# Fitting a minibinder to a GIY-YIG domain protein

A phenylalanine sits on one of our target's strands, where the starting binder meets it with both aromatic and aliphatic side chains. The target is a GIY-YIG domain-containing protein from Algoriphagus ratkowskyi, possibly just one domain of it, and the binder is a helical miniprotein of 63 residues.

Target sequence: MIAYVIEWMGPYNDGDVISDDLEMGIYMITGKLKNRHYNQIHYFGISKNIVSSRIINGHHKKPLVNRNRIYWIGEIKSHKTVTREDLERVEHVFIQYLKHGLINEKKTKSLPQNLIILNNWFKKSGDVRKNKKYIGQTIPDVIFWDGEFWQTSYKLGFELD

Starting binder: SRKREKRREFVEAAVEVLEQVDSKYVVEVAEALLYYFKVIFGDDDDDDDEFLKLLKEVIEARQ

Backbone model:
Amino acid sequence: MIAYVIEWMGPYNDGDVISDDLEMGIYMITGKLKNRHYNQIHYFGISKNIVSSRIINGHHKKPLVNRNRIYWIGEIKSHKTVTREDLERVEHVFIQYLKHGLINEKKTKSLPQNLIILNNWFKKSGDVRKNKKYIGQTIPDVIFWDGEFWQTSYKLGFELD
Amino acid sequence: SRKREKRREFVEAAVEVLEQVDSKYVVEVAEALLYYFKVIFGDDDDDDDEFLKLLKEVIEARQ
Repeated sequence: MIAYVIEWMGPYNDGDVISDDLEMGIYMITGKLKNRHYNQIHYFGISKNIVSSRIINGHHKKPLVNRNRIYWIGEIKSHKTVTREDLERVEHVFIQYLKHGLINEKKTKSLPQNLIILNNWFKKSGDVRKNKKYIGQTIPDVIFWDGEFWQTSYKLGFELD
Repeated sequence: SRKREKRREFVEAAVEVLEQVDSKYVVEVAEALLYYFKVIFGDDDDDDDEFLKLLKEVIEARQ
């Protein structure tokens, strides 16, 4: 079993995403598809290099999300060293969990390994985002793949007595 | 039994995970592990209390 704690920074738009210089990260693209009325998450991706550069430099899925285009950039903080394999496992979890709402074409198969993902949300200032109404409606704070079932929750109080 | 064996495997994996994650996040991860332990195996309050005690010991050792 592996646990990942992801710190998500956002929301960014096309004008300000360049200000984020994270490498070895995860990103999501949200907004409206052509001739659609609703905002949703449409794409998850990873980058070994600067994540914002991958978004800016002609990302092949960006033209499909043509209105209200918003980015979130995620960093795995639970480990001192983050590998490409870590990024791929996390990307695979999100693609599999949200598969019906995504435009991703790969990694639609079942996950081989038990995984826990904790999602922490931050403002562009670096402050903790306590109100994440939009993201809280589409991505839980905790996602667990137990090898057979998806289990999700919001953050829980821990009894320390 | 098979259920008891799976429970033990989960507990061992949970301790290993908590030893590997950054100390800043140990409590957060432990809370998630306790929650899912109760969801999957939570038919015995004594098992829940035993796991909670173990999680507190691991957290304290990390401080």

Every structure and binding effect here is a computed prediction and may be mistaken.

That phenylalanine is the target's F144. The binder lays its second helix across the strands around it, while its first helix covers target M1 and the connecting loop meets target S78. At each step we mutate the binder and compare it with the parent sequence, meaning the best design so far.

## Step 1: E31A/I40R

Both positions are on the binder's second helix. E31 lies against target F158 and hydrogen-bonds to its backbone, and I40 rests on target F144. For the E31A/I40R variant, predicted affinity rises relative to the parent sequence.

A31 keeps the F158 contact without the hydrogen bond. R40 forms a salt bridge with target D146 and leans on F149, while binder Y36 trades its bond to the target's Q151 backbone for one to D146. A positive charge plausibly suits this acidic loop, though we cannot divide the credit between the mutations. Both are carried forward.

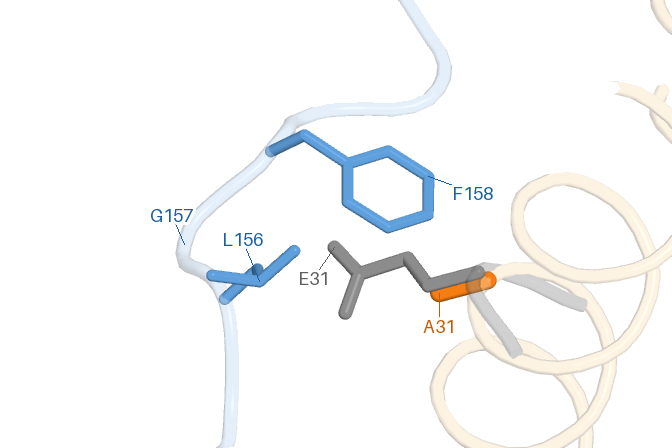
E31A beside target L156, G157 and F158, with the old side chain gray, the new one orange and target residues blue, as in all close-ups. Throughout, dashed lines are the polar contacts of just the one model drawn; the text follows the consensus of the predictions, so the two can differ.

## Step 2: K24E/E28K

Here we reverse two charges early in the second helix. K24 has no lasting contact, whereas E28 touches target L118 and hydrogen-bonds to N120. If K24E/E28K is applied, binding is expected to go down.

E24 stays clear of the target. K28 keeps both partners and adds L156, so the contacts alone do not explain the loss. Repulsion from target K155, which pairs with E28 in the starting model, is one possibility. We keep neither mutation.

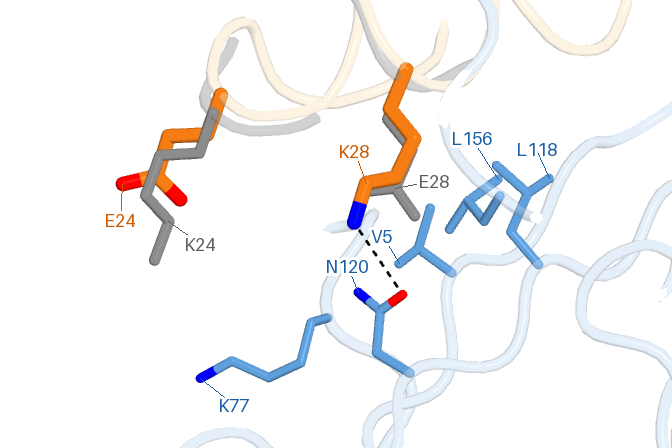
K24E and E28K, with target V5, K77, L118, N120 and L156.

## Step 3: Y36F

Binder Y36, on the second helix, lies against target F144, D146 and Q151 and hydrogen-bonds to D146. Once Y36F is made, the modelled binder grips the target more loosely than the parent sequence does.

The ring still finds F144 and Q151, along with V142 and T152, but D146 drops away. Since the mutation removes only a hydroxyl, that group's hydrogen bond probably matters. The tyrosine stays.

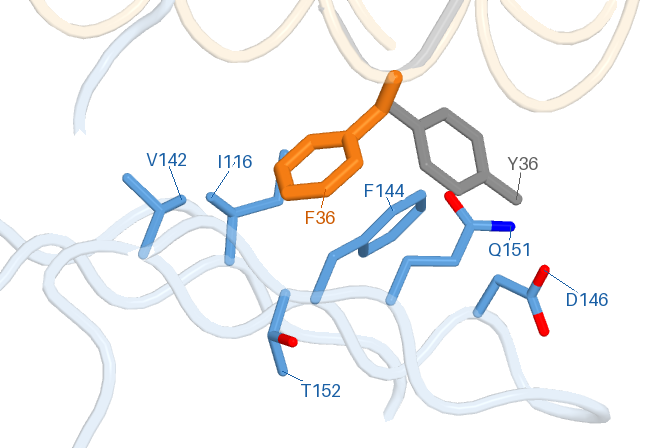
Y36F among target I116, V142, F144, D146, Q151 and T152.

## Step 4: V21Q

V21, in the loop after the binder's first helix, nestles against target S78. Introducing V21Q is predicted to lower binding sharply.

The variant has no reliable bound arrangement, so we have no new contacts to read. Perhaps a compact, nonpolar valine braces this loop in a way that a longer, polar glutamine cannot. We retain valine.

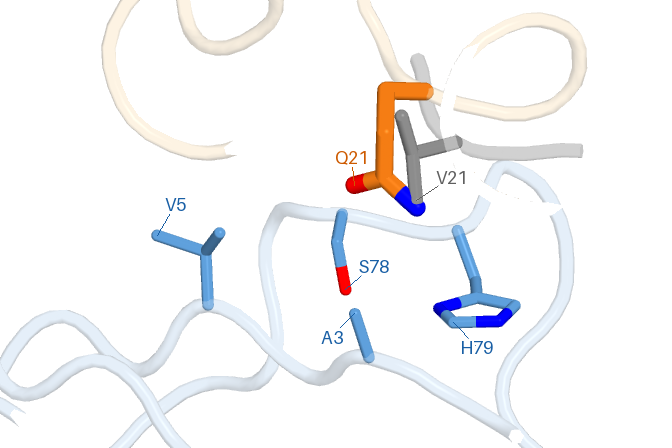
V21Q near target A3, V5, S78 and H79.

## Step 5: F10Y/A32K

F10, on the first helix, touches target M1 and F144, and A32, on the second, faces target L118. In terms of predicted binding, F10Y/A32K is a long step backward from the parent sequence.

Again the complex cannot be placed with confidence. I suspect the lysine, which puts a long, charged chain where a methyl group meets a hydrophobic strand, but this pair does not isolate it. Both mutations are dropped.

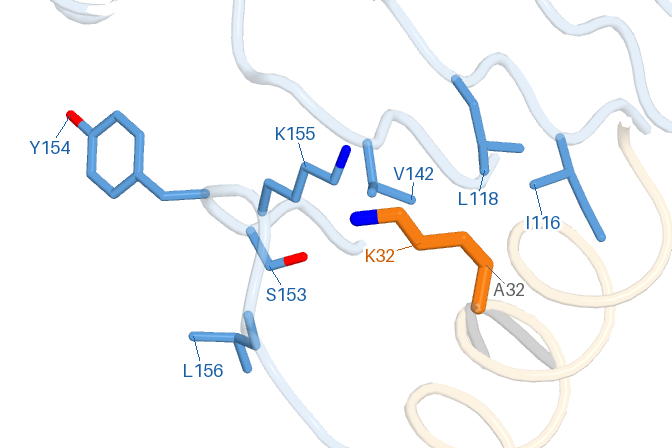
A32K, with the variant laid onto the earlier design's pose, beside target I116, L118, V142 and S153 through L156.

## Step 6: S23P/R40F

S23 begins the second helix and has no regular target partner. R40, at the far end, pairs with target D146 and touches F149. For S23P/R40F, computed affinity falls below that of the parent sequence.

P23 makes no lasting contact either. F40 settles on F144 and Q151, giving up the salt bridge. The result fits a preference for positive charge over hydrophobic bulk here, although proline may also disturb the backbone. The parent sequence stands.

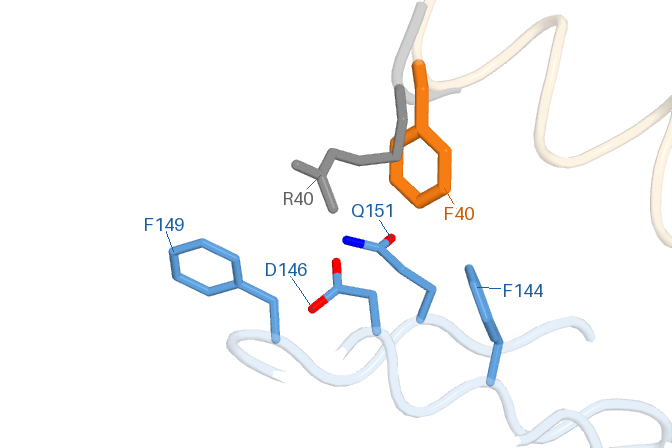
R40F with target F144, D146, F149 and Q151.

## Step 7: Q20S/D22E

Q20, at the end of the first helix, only grazes target S78 and H79. D22, in the loop, lies against S78, and their backbones share a hydrogen bond. With Q20S/D22E applied, predicted binding goes up.

S20 remains marginal. E22 preserves the backbone bond and extends to target H79 and K80. Its extra methylene probably helps an acidic side chain reach this basic loop, though no salt bridge appears and serine may contribute too. Both mutations join the parent sequence.

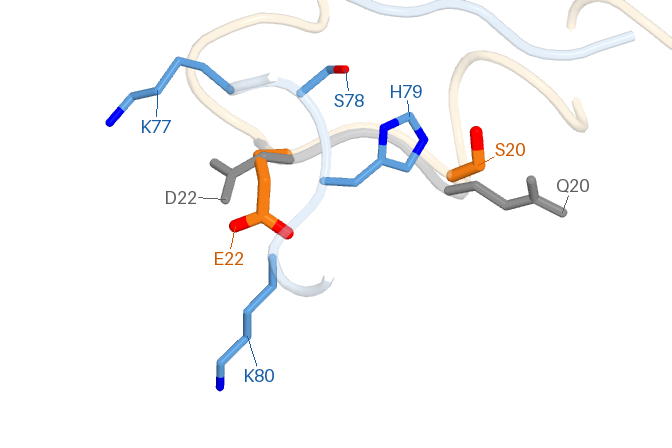
Q20S and D22E beside target K77, S78, H79 and K80.

## Step 8: V21S/E28L

Loop residue V21 touches target S78, and E28 contacts target L118 and hydrogen-bonds to N120. Once V21S/E28L is made, the binder is expected to hold the target far more loosely than the parent sequence does.

No dependable pose emerges. Leucine cannot make the N120 bond, and serine, like glutamine earlier, puts a polar group at position 21. Either could be responsible, and we discard both.

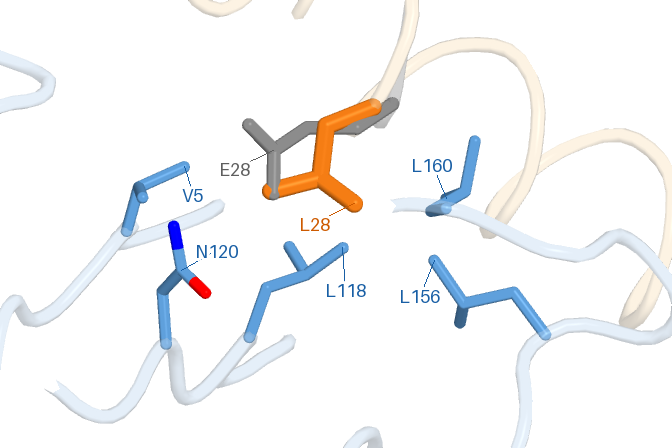
E28L with target V5, L118, N120, L156 and L160.

## Step 9: V17A/Y35H

V17, on the first helix, covers target M1 and A3, while Y35, on the second, touches target S153 and F158. Introducing V17A/Y35H leaves predicted binding essentially intact.

A17 contacts M1 and I2, and H35 retains only F158. Elsewhere, binder S20 gains a hydrogen bond to target H79, while V21 and V29 lose packing. These shifts may roughly cancel. With no clear gain, the parent sequence stays.

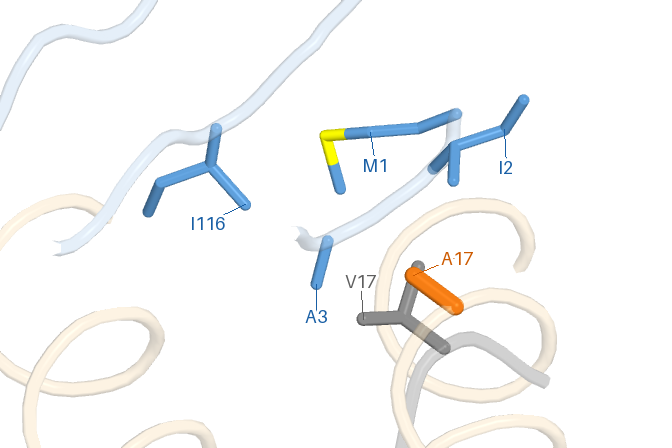
V17A beside target M1, I2, A3 and I116.

## Step 10: F10R/K38R

F10 rests on target M1 and F144, whereas K38, on the second helix, has no persistent partner. For modelled binding, F10R/K38R is a setback relative to the parent sequence.

Neither arginine holds a steady contact. Binder R40 picks up a salt bridge to target E148, but that apparently does not repay the lost hydrophobic cover at position 10. Neither mutation is kept.

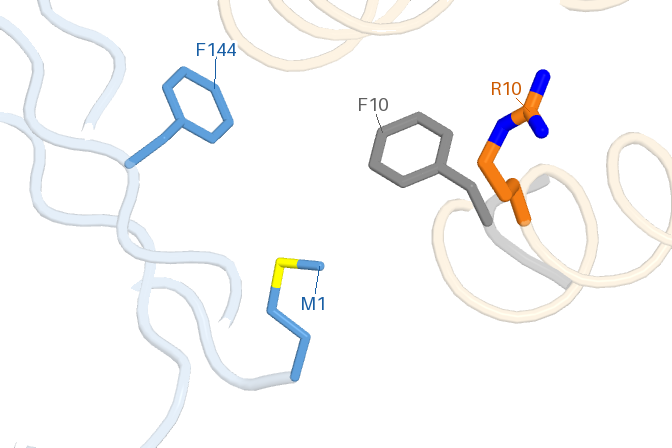
F10R with target M1 and F144.

## Step 11: V17A/E28K

V17 lies on target M1 and A3, and E28 meets target L118 and bonds to N120. For the V17A/E28K variant, predicted affinity falls relative to the parent sequence.

A17 again touches M1 and I2. K28 merely brushes L118, N120 and F158, and binder Y36 loses its bond to target D146. Since V17A is tolerated in step 9 and E28K also features in the loss at step 2, lysine is the likelier cause. We set the pair aside.

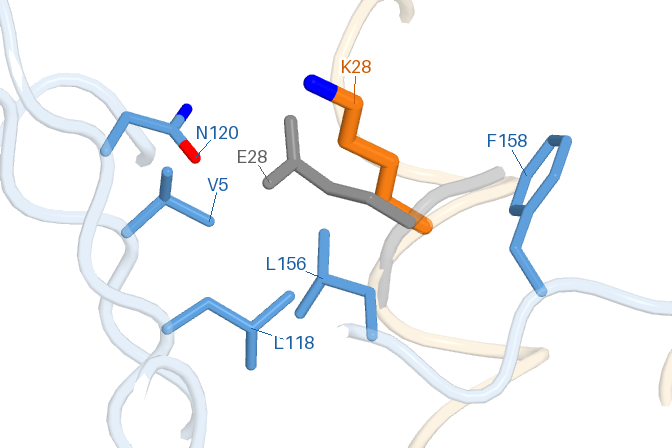
E28K near target V5, L118, N120, L156 and F158.

## Step 12: A13K

A13, on the first helix, sits against target M1. If A13K is applied, binding is predicted to stay about flat.

The lysine hardly meets M1. Presumably this position is near enough to the edge for a long chain to point into solvent, at little cost or benefit. Alanine remains.

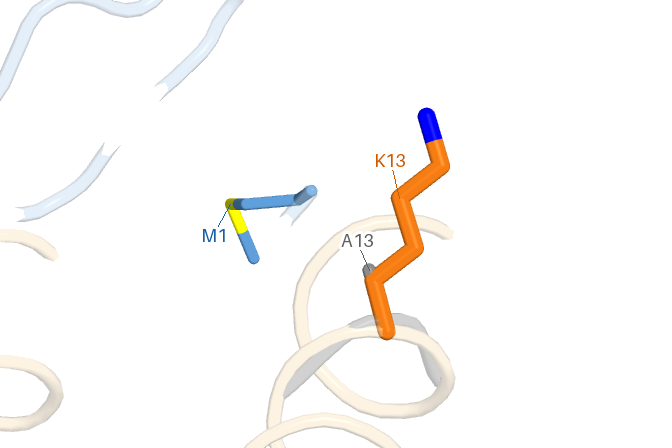
A13K beside target M1.

## Step 13: V17A/L52K

V17 contacts target M1 and A3, and L52, on the third helix, touches target L160. Once V17A/L52K is made, the modelled grip is about as tight as that of the parent sequence.

A17 shifts to M1 and I2, and K52 only skims L160 and D161. As in step 9, the binder gains a bond from S20 to target H79 and loses packing at V21 and V29, which may amount to an even trade. Nothing is carried forward.

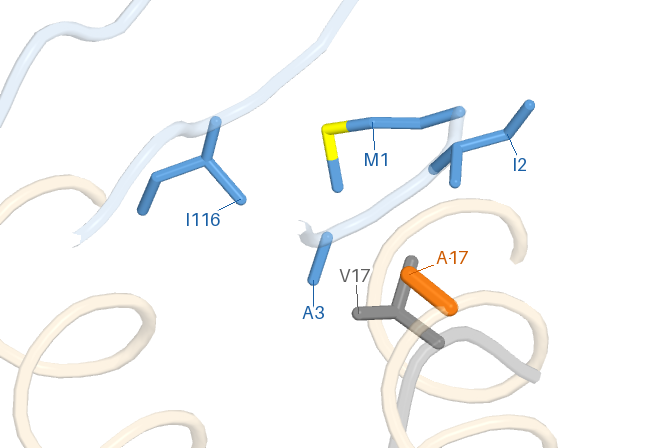
V17A with target M1, I2, A3 and I116.

## Step 14: F10Y/A31K

F10 covers target M1 and F144, and A31 touches target F158. Introducing F10Y/A31K leaves computed binding roughly unchanged.

Y10 preserves the phenylalanine's contacts, and K31 lies along target L156 and L160, probably using its hydrocarbon stem. Tyrosine is tolerated here, which strengthens our suspicion of A32K in step 5. We stay with the parent sequence.

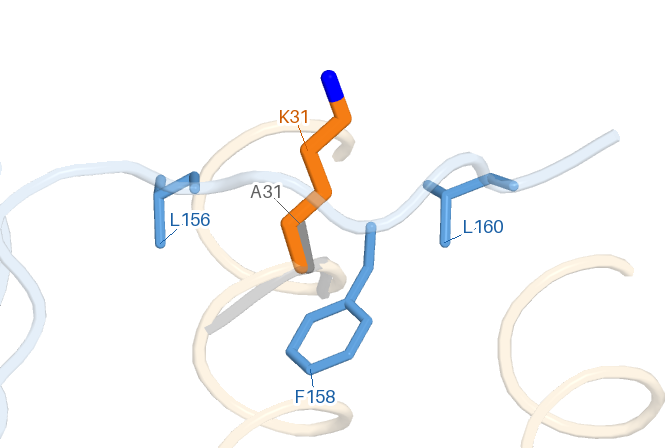
A31K with target L156, F158 and L160.

## Step 15: F10M

Now only F10 changes, exchanging the ring that rests on target M1 and F144 for a flexible chain. In terms of predicted binding, F10M is an improvement over the parent sequence.

M10 keeps both partners and also reaches target D146. One turn away, binder K6 now contacts D146 and E148 and hydrogen-bonds to the D146 backbone, although L52 loses its packing on target L160. The slimmer side chain may let the first helix settle closer to the acidic loop. F10M enters the parent sequence.

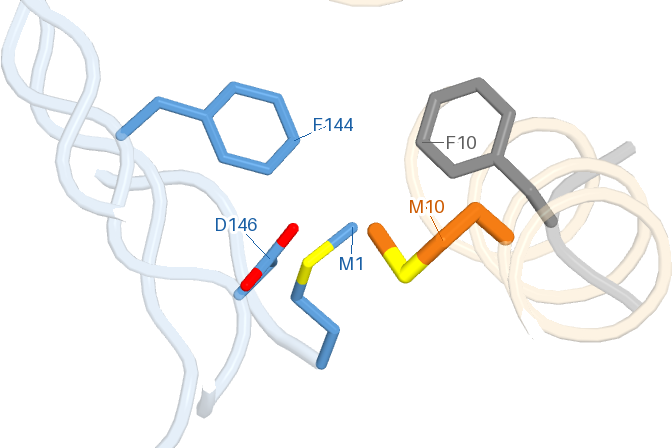
F10M with target M1, F144 and D146.

## Step 16: L52K

In this parent sequence, L52 on the third helix makes only glancing contact with target L160. For L52K alone, predicted affinity falls.

K52 lies against L160 and forms a salt bridge with D161. Across the interface, however, binder K6 and M10 lose packing on target D146, and A13 leaves M1. A gain at one edge may pull on the other. That could also be why L52K appears harmless in step 13, before those D146 contacts exist. We keep leucine.

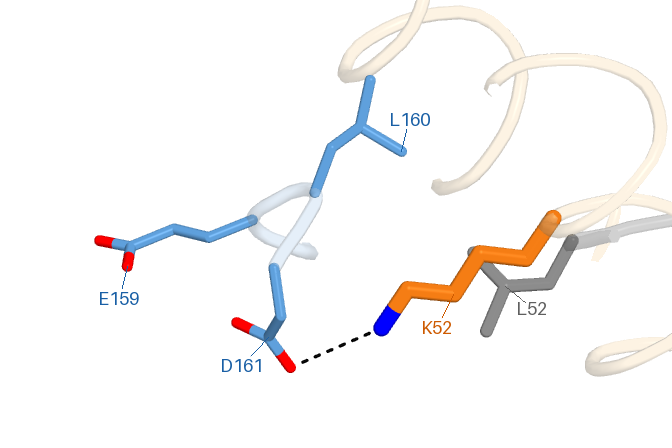
L52K near target E159, L160 and D161.

## Step 17: M10R/V17A

Both residues are on the first helix, M10 touching target M1, F144 and D146, and V17 covering target M1, I2 and A3. If M10R/V17A is applied, binding is expected to drop steeply.

R10 forms salt bridges with D146 and E148 but abandons M1 and F144. A17 scarcely reaches its partners, binder A13 leaves M1, and K6 loses D146. The new charge pairs apparently cannot replace this helix's hydrophobic footing. The parent sequence stands.

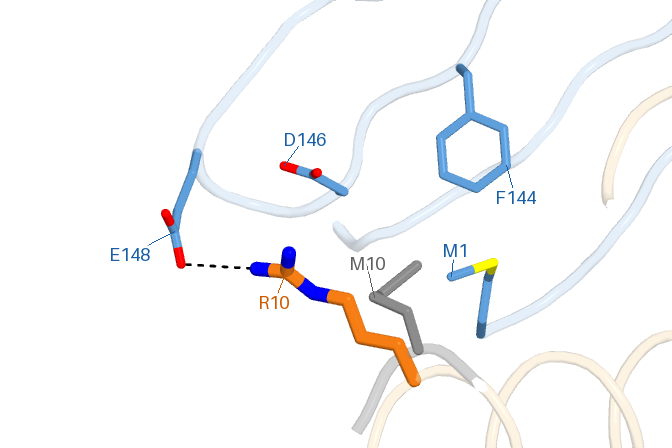
M10R with target M1, F144, D146 and E148.

## Step 18: A13K/Y36F

A13 touches target M1, while Y36 lies against target F144, D146 and Q151 and bonds to D146. Once A13K/Y36F is made, the predicted hold is looser than that of the parent sequence.

K13 only grazes M1. F36 contacts V142, F144, Q151 and T152, and binder K6 loses packing on the acidic loop. Each mutation has been tested alone on an earlier parent sequence, and those results point to the missing hydroxyl. Neither is adopted.

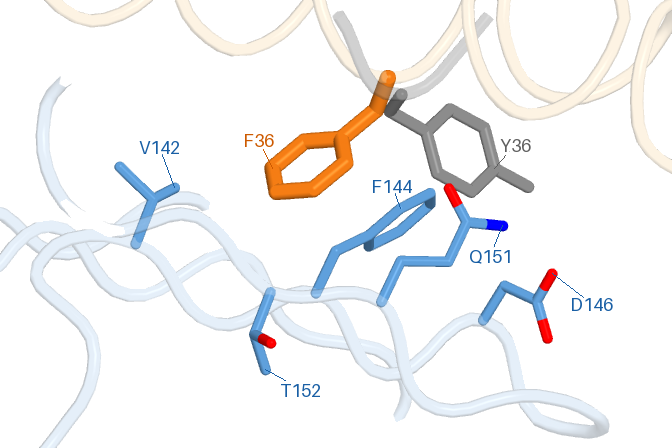
Y36F among target V142, F144, D146, Q151 and T152.

## Step 19: M10R/Y36F

M10 and Y36 approach from different helices, and both touch target F144 and D146, the tyrosine through a hydrogen bond to the latter. Introducing M10R/Y36F lowers predicted binding greatly.

R10 finds no stable partner. F36 packs among I116, V142, F144, Q151 and T152, while binder K6 loses D146 and E148. Weakening both helices' hold on the same patch probably explains the size of the loss. We keep neither mutation.

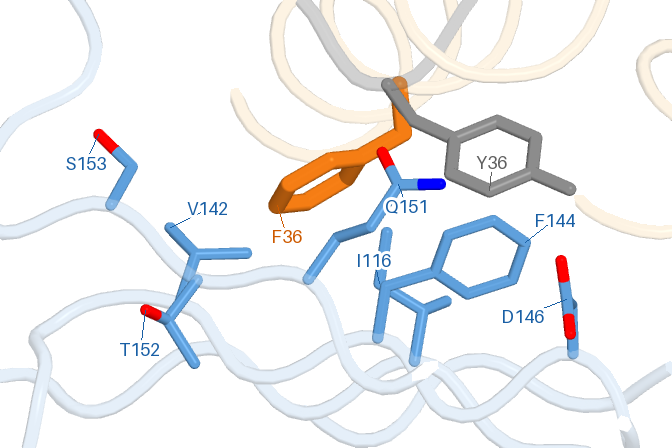
Y36F with target I116, V142, F144, D146 and Q151 through S153.

## What this target wants

The best design is the one from step 15, carrying F10M/Q20S/D22E/E31A/I40R. It is predicted to bind far better than the starting binder, and its interface is modelled with confidence.

Final binder: SRKREKRREMVEAAVEVLESVESKYVVEVAAALLYYFKVRFGDDDDDDDEFLKLLKEVIEARQ

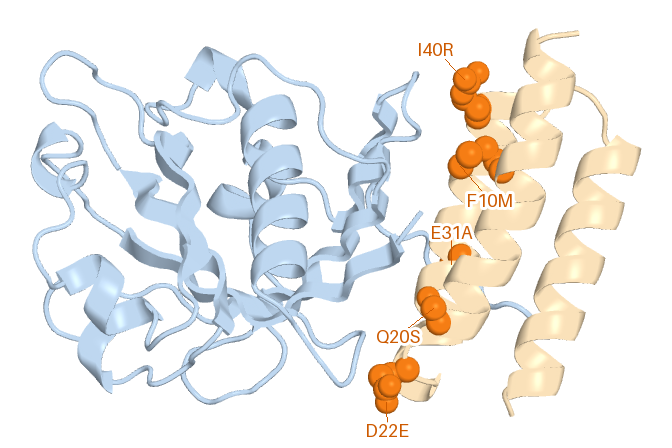
The whole final complex, with the target pale blue, the binder pale orange and the side chains that differ from the start as orange spheres.

The predictions favor a hydrophobic center with well-placed polar partners around it. Binder position 10 does best with methionine against target M1 and F144. It accommodates an aromatic ring, but every variant with arginine there loses ground. Binder V29, A32 and L33 cover the target's strands around I116 and L118, and position 32 is probably best kept small.

At the target's acidic loop, the models favor tyrosine at binder position 36 for its bond to D146, with R40 and K6 alongside. Toward target S78 through K80, they favor valine at 21 and glutamate at 22. Glutamate also suits position 28, near target N120 and K155. The support for 22, 28, 32 and 40 comes from paired mutations and is less certain.

Binder positions 13, 17, 31 and 35 appear more forgiving, though alanine at 17 accompanies a large loss when position 10 is also arginine. The predictions argue against polar residues at 21, lysine at 28 or 32, removing the hydroxyl at 36, and gaining a salt bridge at the expense of the packing around target M1, F144 and D146.